# Reshaping a minibinder for a DUF2634 protein

The binder covers a helix and a neighboring loop on the DUF2634 domain-containing protein of Harryflintia acetispora, a surface that mixes hydrophobic and polar side chains.

Target sequence: MDSKLKNGDHARDARGLSIPLDADGLLIQNAMIRLMVKKGSFPLNRELGSLLWRLPRDTAGANALVSGYVQEALGPLRGVQVDGASCAYAGDRLTVHVSLTLRESKKTVELGVAL

Starting binder, 65 residues: MEKTLREVFEEVIKKGDYEKLVKNKKQYEEIYKKIEKYVKENFSPKRRRQAVEILILIVFEELNQ

Folding the sequences together gives this model.
């Protein structure tokens, strides 16, 4: 799965991020996990995760809810600011796109999470 | 060739000096087993090592608070 981005920036590819674990990389991977994990499913922290798995599968319905679900999932992660979220299909998979600002470094990051 | 999930867990615990935050060896092993089970059930093999690393940070940042 990581063959698509052999020499590029891996921070924005939801399918196989291979990000160095500096401070920014840790924030990005933490955000990815908080979006991908079903809220309540991790026994060592039941507040970890998102409700994205519950999004309706029509594009209009998903887009009505996605920003709130993303903000809820990433709220506990203090190092990031959510700039926006949207959904679109990539093939037959609903994909969530999230824009973040890393508060300390001021860098903007685009994340994709395939549902 | 690649690090096992336990090797990743032990390295992150040592790097972060987190063993001081667990009560005993039994809790240490319990935390590992819960993380290992969770990542095997919920993450593809390619992503499991990084997931272990990040989940440890999340767990121990909360214990540290």

Binder helix 2 lays K34, I35 and Y38 along the target loop bearing V37, S41, F42 and L44. Binder F43 and the helix 3 residues Q50, I54 and I58 meet the target helix at Q29, N30 and I33, while binder L55, V59 and E62 reach the target loop.

All structures and outcomes here are predictions, and real binding may differ. Each mutant is built from and compared with the reference, the best design so far.

## I35L, Y38F, R47E, E62D

How do these replacements affect the starting design?

Result: Predicted affinity is about the same, so the reference stays. F38 loses the hydrogen bond to target S41 but keeps the ring's packing, and L35 keeps target F42 while losing L44. D62 still hydrogen-bonds to target N45. The tyrosine hydroxyl appears dispensable here.

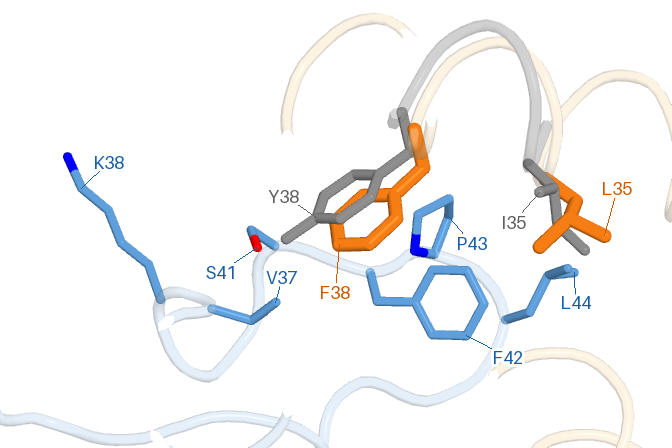
Y38F and I35L near target S41, F42 and L44, with old side chains gray, new ones orange and target residues blue. Dashes in these pictures mark polar contacts in a single prediction; the text follows the consensus of the predictions, so the two can differ.

## I35T, I54V, L55V, L57F

What follows from changing these hydrophobic residues?

Result: The predicted loss is large, and the binder cannot be placed reliably. In the reference, binder I35 and L55 meet target F42, and I54 lies against the target helix. Shrinking all three plausibly undermines the interface, though L57F may contribute.

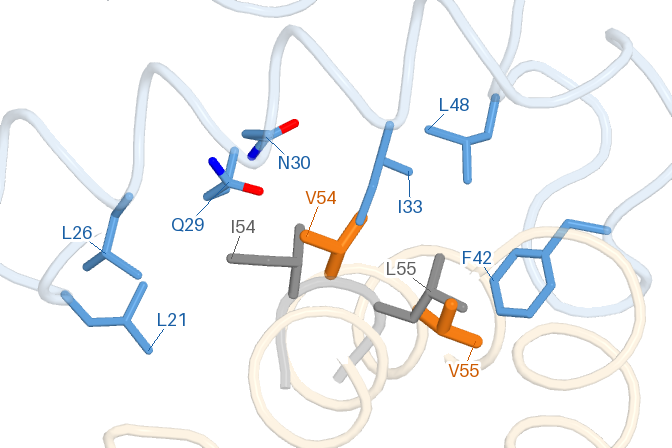
I54V and L55V, laid onto the earlier pose, near target I33 and F42.

## I13V, R47Q, Q50K, L57D

How does this mutant compare?

Result: It is expected to be a much weaker binder. K50 retains contact with target Q29, but positions 47 and 57 lose light contacts with target A14 and L26, and binder I58 leaves target N30. A carboxylate near the target's hydrophobic L26 may be part of the cost.

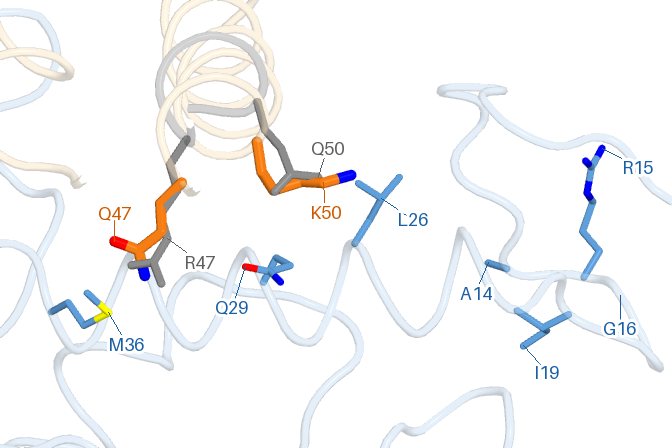
Q50K and R47Q near target A14 and Q29.

## F43M

What does methionine do in this binder loop?

Result: The replacement is computed to be neutral. Methionine only grazes target I33 and V37, whereas phenylalanine rests against I33. A new contact between binder R47 and target M36 may compensate.

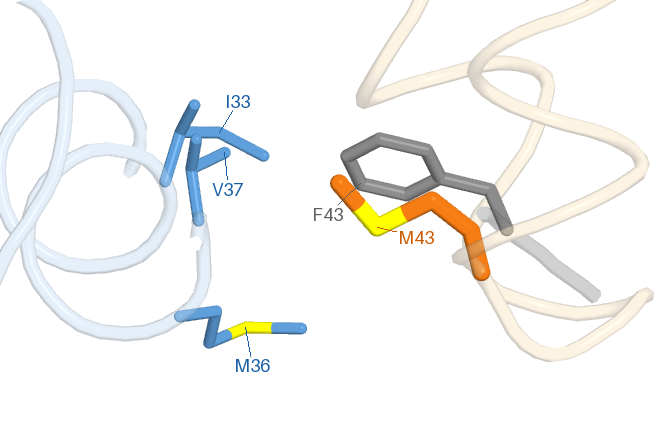
F43M near target I33, M36 and V37.

## D17G, Y32F, K34E, K46A

Does predicted affinity rise, fall or hold?

Result: It decreases. Position 34 still meets target L44, and the other three lack steady contact before and after, so the contacts do not explain the loss.

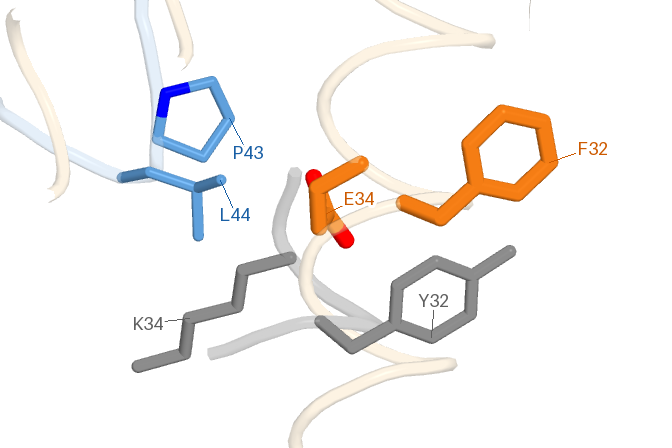
K34E and Y32F with target P43 and L44.

## K46I, E53D, L57A, E62V

What do these helix 3 replacements bring?

Result: They bring a large predicted loss. The binder repositions, V62 cannot supply the side-chain hydrogen bond to target N45, and A57 loses a light touch on target L26. D53 brushes target L21 and L26, probably poor company for a charge, but no single cause is isolated.

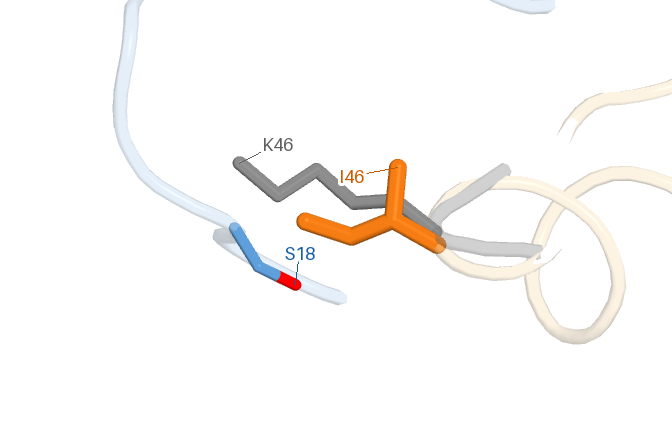
K46I near target S18, with the old binder laid onto the new pose.

## Y38L, K46R, E53I, V59K

How does this combination fare?

Result: It is computed to be unfavorable, despite some new contacts elsewhere. L38 gives up target S41, and binder Q50 leaves target Q29. Where V59 nestles against target F42 and L44, lysine only skims L44, suggesting that a charge suits this hydrophobic patch poorly.

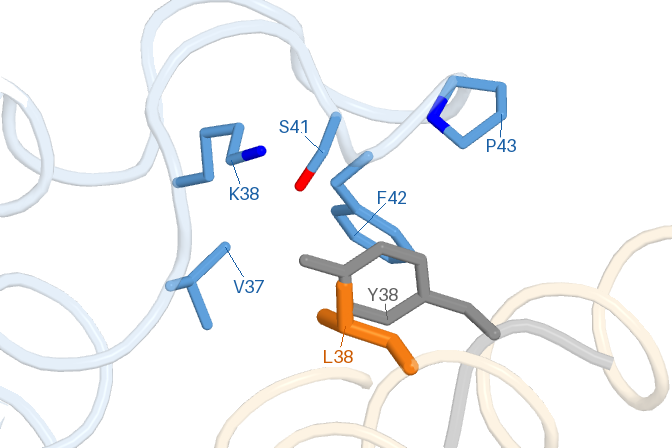
Y38L near target V37, S41 and F42.

## K15R

What happens when one positive residue replaces another?

Result: Predicted affinity holds steady. The binder's placement changes, but neither side chain makes lasting contact with the target from this helix 1 position.

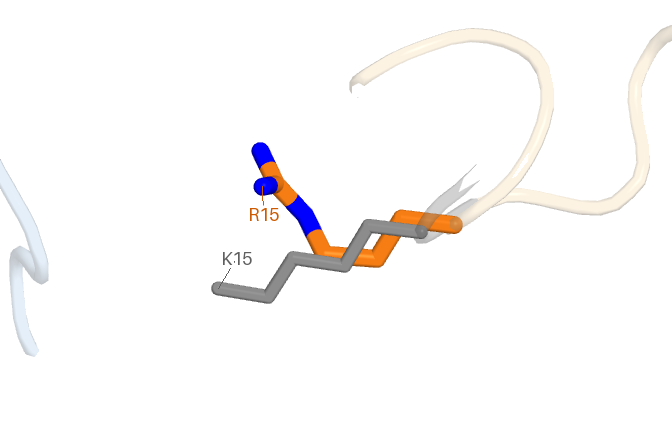
K15R, with no target residue close enough to draw.

## K34N, A51S, L55F, E62G

What is the net effect of this set?

Result: There is no clear predicted gain or loss. F55 adds target I33 and V37 to its F42 contact, and N34 hydrogen-bonds to the backbone of target S41. These additions may offset the lost hydrogen bond to target N45 and lost packing against target L44.

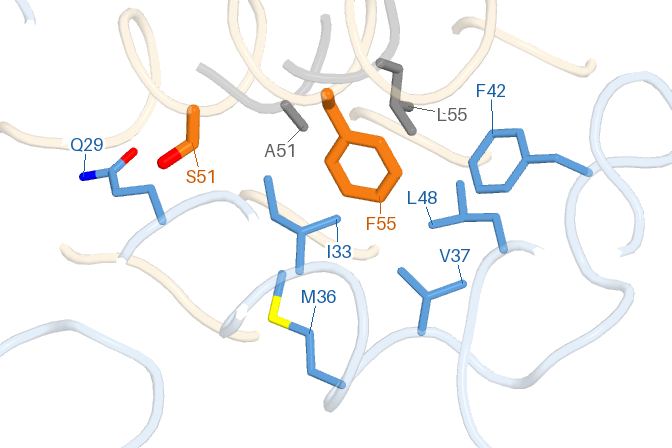
L55F and A51S near target I33, V37 and F42.

## Q50I

How does isoleucine compare with glutamine here?

Result: Predicted affinity increases, and this mutant becomes the reference. I50 keeps target Q29 and adds L21, so a nonpolar partner for that leucine probably explains the gain. As the binder resettles, its I54 and I58 lose target Q29 and N30, respectively.

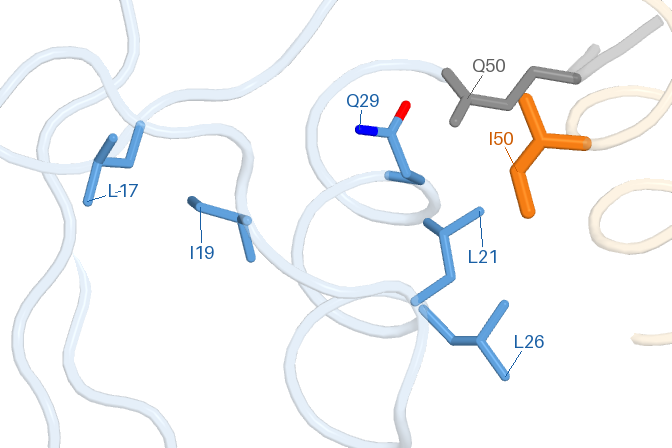
Q50I near target I19, L21 and Q29.

## E2L, K15R, E53L, E62Q

What do these replacements do alongside I50?

Result: The mutant is expected to be a stronger binder, and all four carry forward into the new reference. L53 settles against target L26, and Q62 hydrogen-bonds to target N45, where each glutamate makes only glancing contact. These better-matched pairings are the likeliest contributors, since R15 merely brushes target L17 and L2 has no lasting contact.

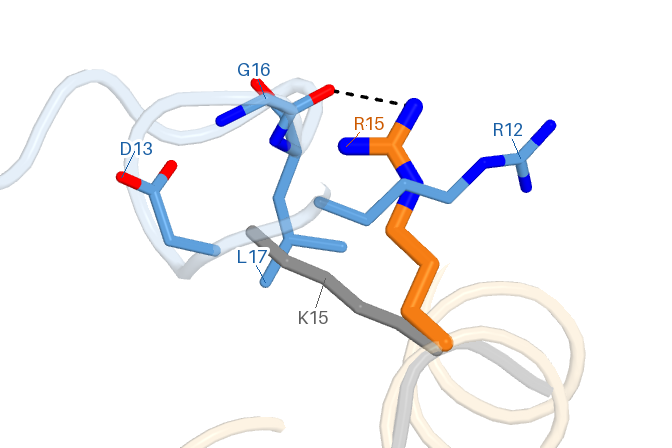
K15R near target G16 and L17, with the old binder laid onto the new pose.

## V8T, K34V, A51L, E61M

How does the updated reference respond to these?

Result: Predicted affinity decreases sharply. V34 keeps target L44, but L51 now presses against target I33, which binder F43 loses. Binder Y38 loses target V37, and binder I58 and position 61 lose target R34. The bulkier residue at 51 may wedge the interface out of its earlier fit.

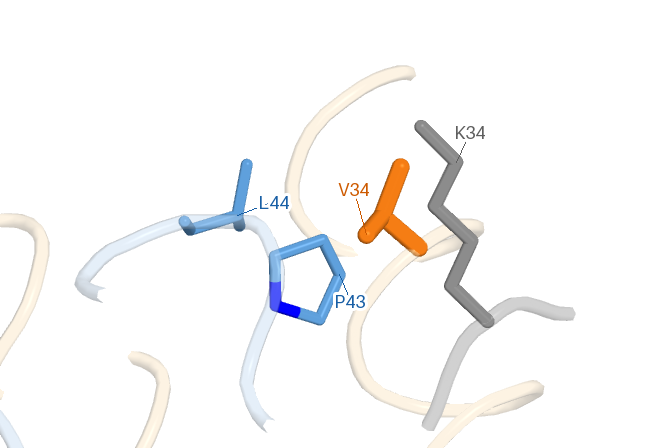
K34V near target P43 and L44.

## Y38L

What does this replacement do alone?

Result: It is computed to be roughly neutral and is not kept. Leucine retains target V37 and F42 while losing S41 and its hydrogen bond, so hydrophobic cover seems to matter more. The earlier loss involving Y38L therefore probably owes more to its companions, perhaps V59K, although the reference differs.

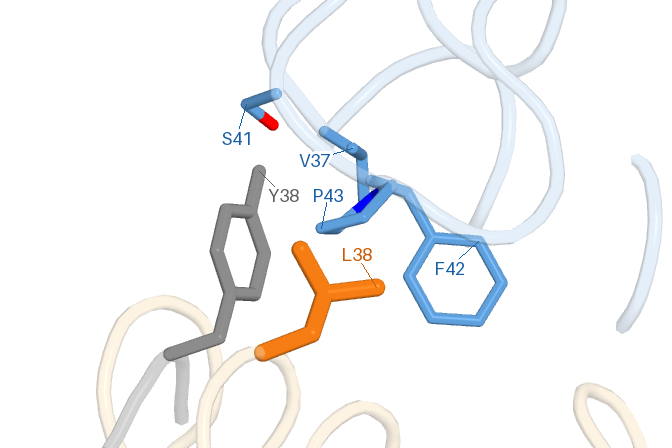
Y38L beside target V37, S41 and F42.

## K34H, L55F, I58N, E61M

Which way, if any, does this mutant move?

Result: It shows a large predicted loss. Yet F55 touches more of the target, and N58 hydrogen-bonds to target N30, R34 and N45, so the contacts offer no clear explanation. Burying a polar amide may be costly, as may losing the light contact between binder E61 and target R34.

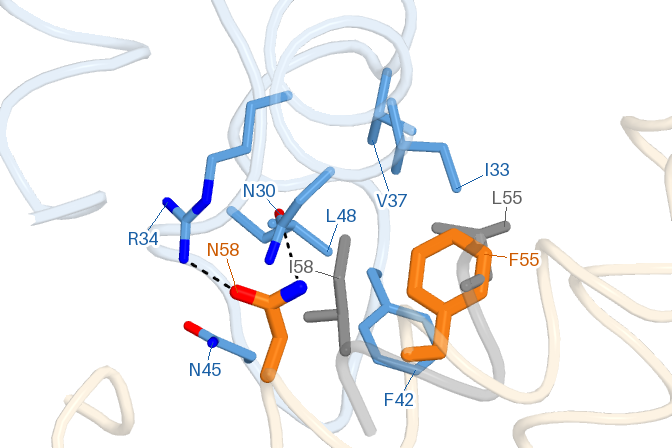
I58N and L55F near target N30, R34 and F42.

## I50H, L53V, I54V, I58W

What comes of reshaping this face of helix 3?

Result: The set is computed to be strongly unfavorable. H50 loses target L21 and V53 trades target L26 for I19, undoing contacts that accompany the earlier gains. V54 keeps its partners, while W58 loses target N30 and hydrogen-bonds to N45. Poorer hydrophobic fit is a plausible cause.

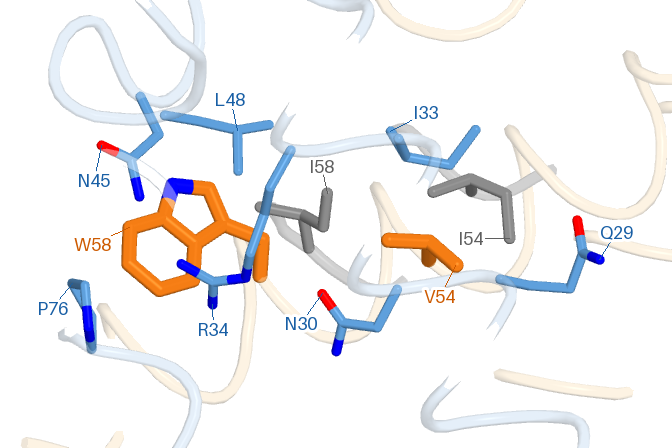
I58W and I54V near target N30, I33 and N45.

## K3T, R47Q, I58Y, Q62E

Is a stronger, weaker or similar binder expected?

Result: A similar one is expected, and the reference stays. Y58 preserves packing against target N30, R34 and L48 and adds hydrogen bonds to the first two, plus a backbone bond to target N45. That may balance the loss of position 62's bond to the same asparagine.

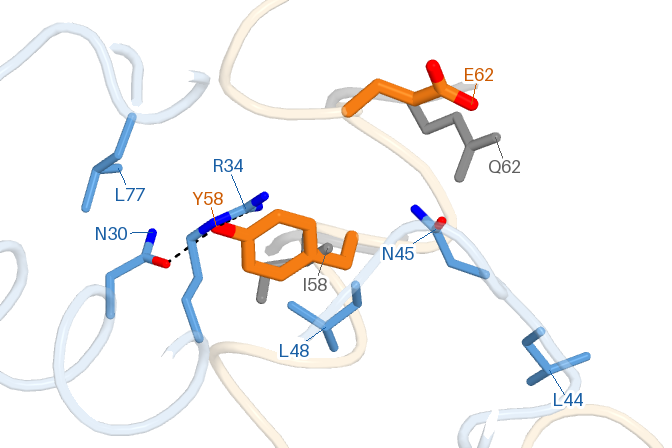
I58Y and Q62E near target N30, R34 and N45.

## E11Q, L55M, I58V, E61Q

How do these chemically similar side chains fare?

Result: Predicted affinity drops steeply. Although M55 adds target L48, the shorter V58 no longer reaches target N30 or R34, and Q61 also loses touch with R34. Uncovering this part of the target helix may drive the loss.

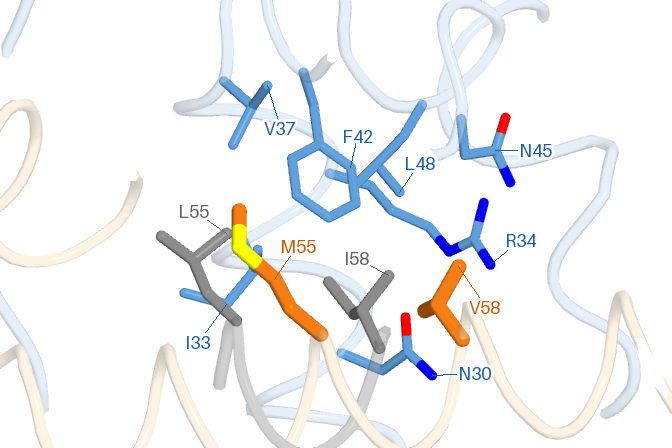
I58V and L55M near target N30, R34 and L48.

## Y38H, L53I, I58E, Q62F

What is the outcome of this combination?

Result: A weaker binder is expected, even though E58 forms a salt bridge with target R34 and a hydrogen bond to N30. H38 loses target V37 and the bond to S41, I53 moves from target L26 to L17 and I19, and F62 loses target N45. Together these losses probably outweigh the new pairing.

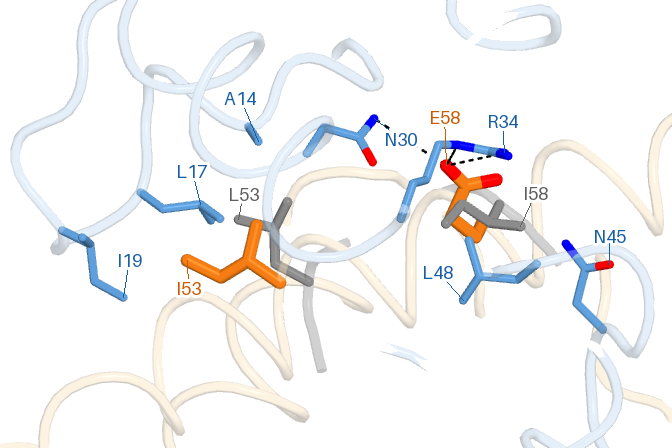
I58E and L53I near target L17, I19, N30 and R34.

## What the predictions favor

The best design carries E2L, K15R, Q50I, E53L and E62Q. It has higher predicted affinity than the start and a confidently modelled interface.

Final sequence: MLKTLREVFEEVIKRGDYEKLVKNKKQYEEIYKKIEKYVKENFSPKRRRIAVLILILIVFEQLNQ

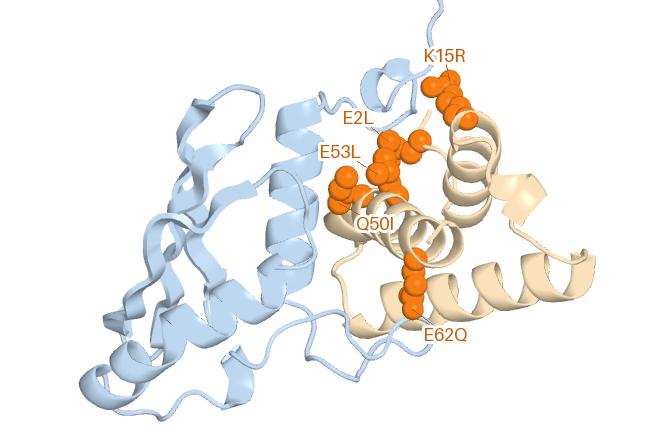
The final complex, with the target pale blue, the binder pale orange and side chains that differ from the start as orange spheres.

The predictions favor a broad hydrophobic face on binder helix 3. Isoleucine at 50, against target I19, L21 and Q29, has the clearest support. Leucine at 53 covers target L26, and isoleucine at 54 lies against target Q29, N30 and I33. Position 58 appears to need enough bulk to span target N30, R34 and L48, as isoleucine and tyrosine do.

Along the target loop, hydrophobic binder residues at 35, 38, 55 and 59 surround target F42, with tyrosine or leucine acceptable at 38. Glutamine at 62 offers a hydrogen bond to target N45, though some mutants lose it without a net predicted cost.

The warnings are less certain because they come from combined replacements. The predictions discourage shrinking binder positions 54, 55 and 58, adding bulk at 51, and placing charges at 57 or 59. Every mutant that replaces binder E61, near target R34, also shows a large predicted loss. Extra hydrogen bonds or a salt bridge do not assure a predicted gain when hydrophobic packing is given up.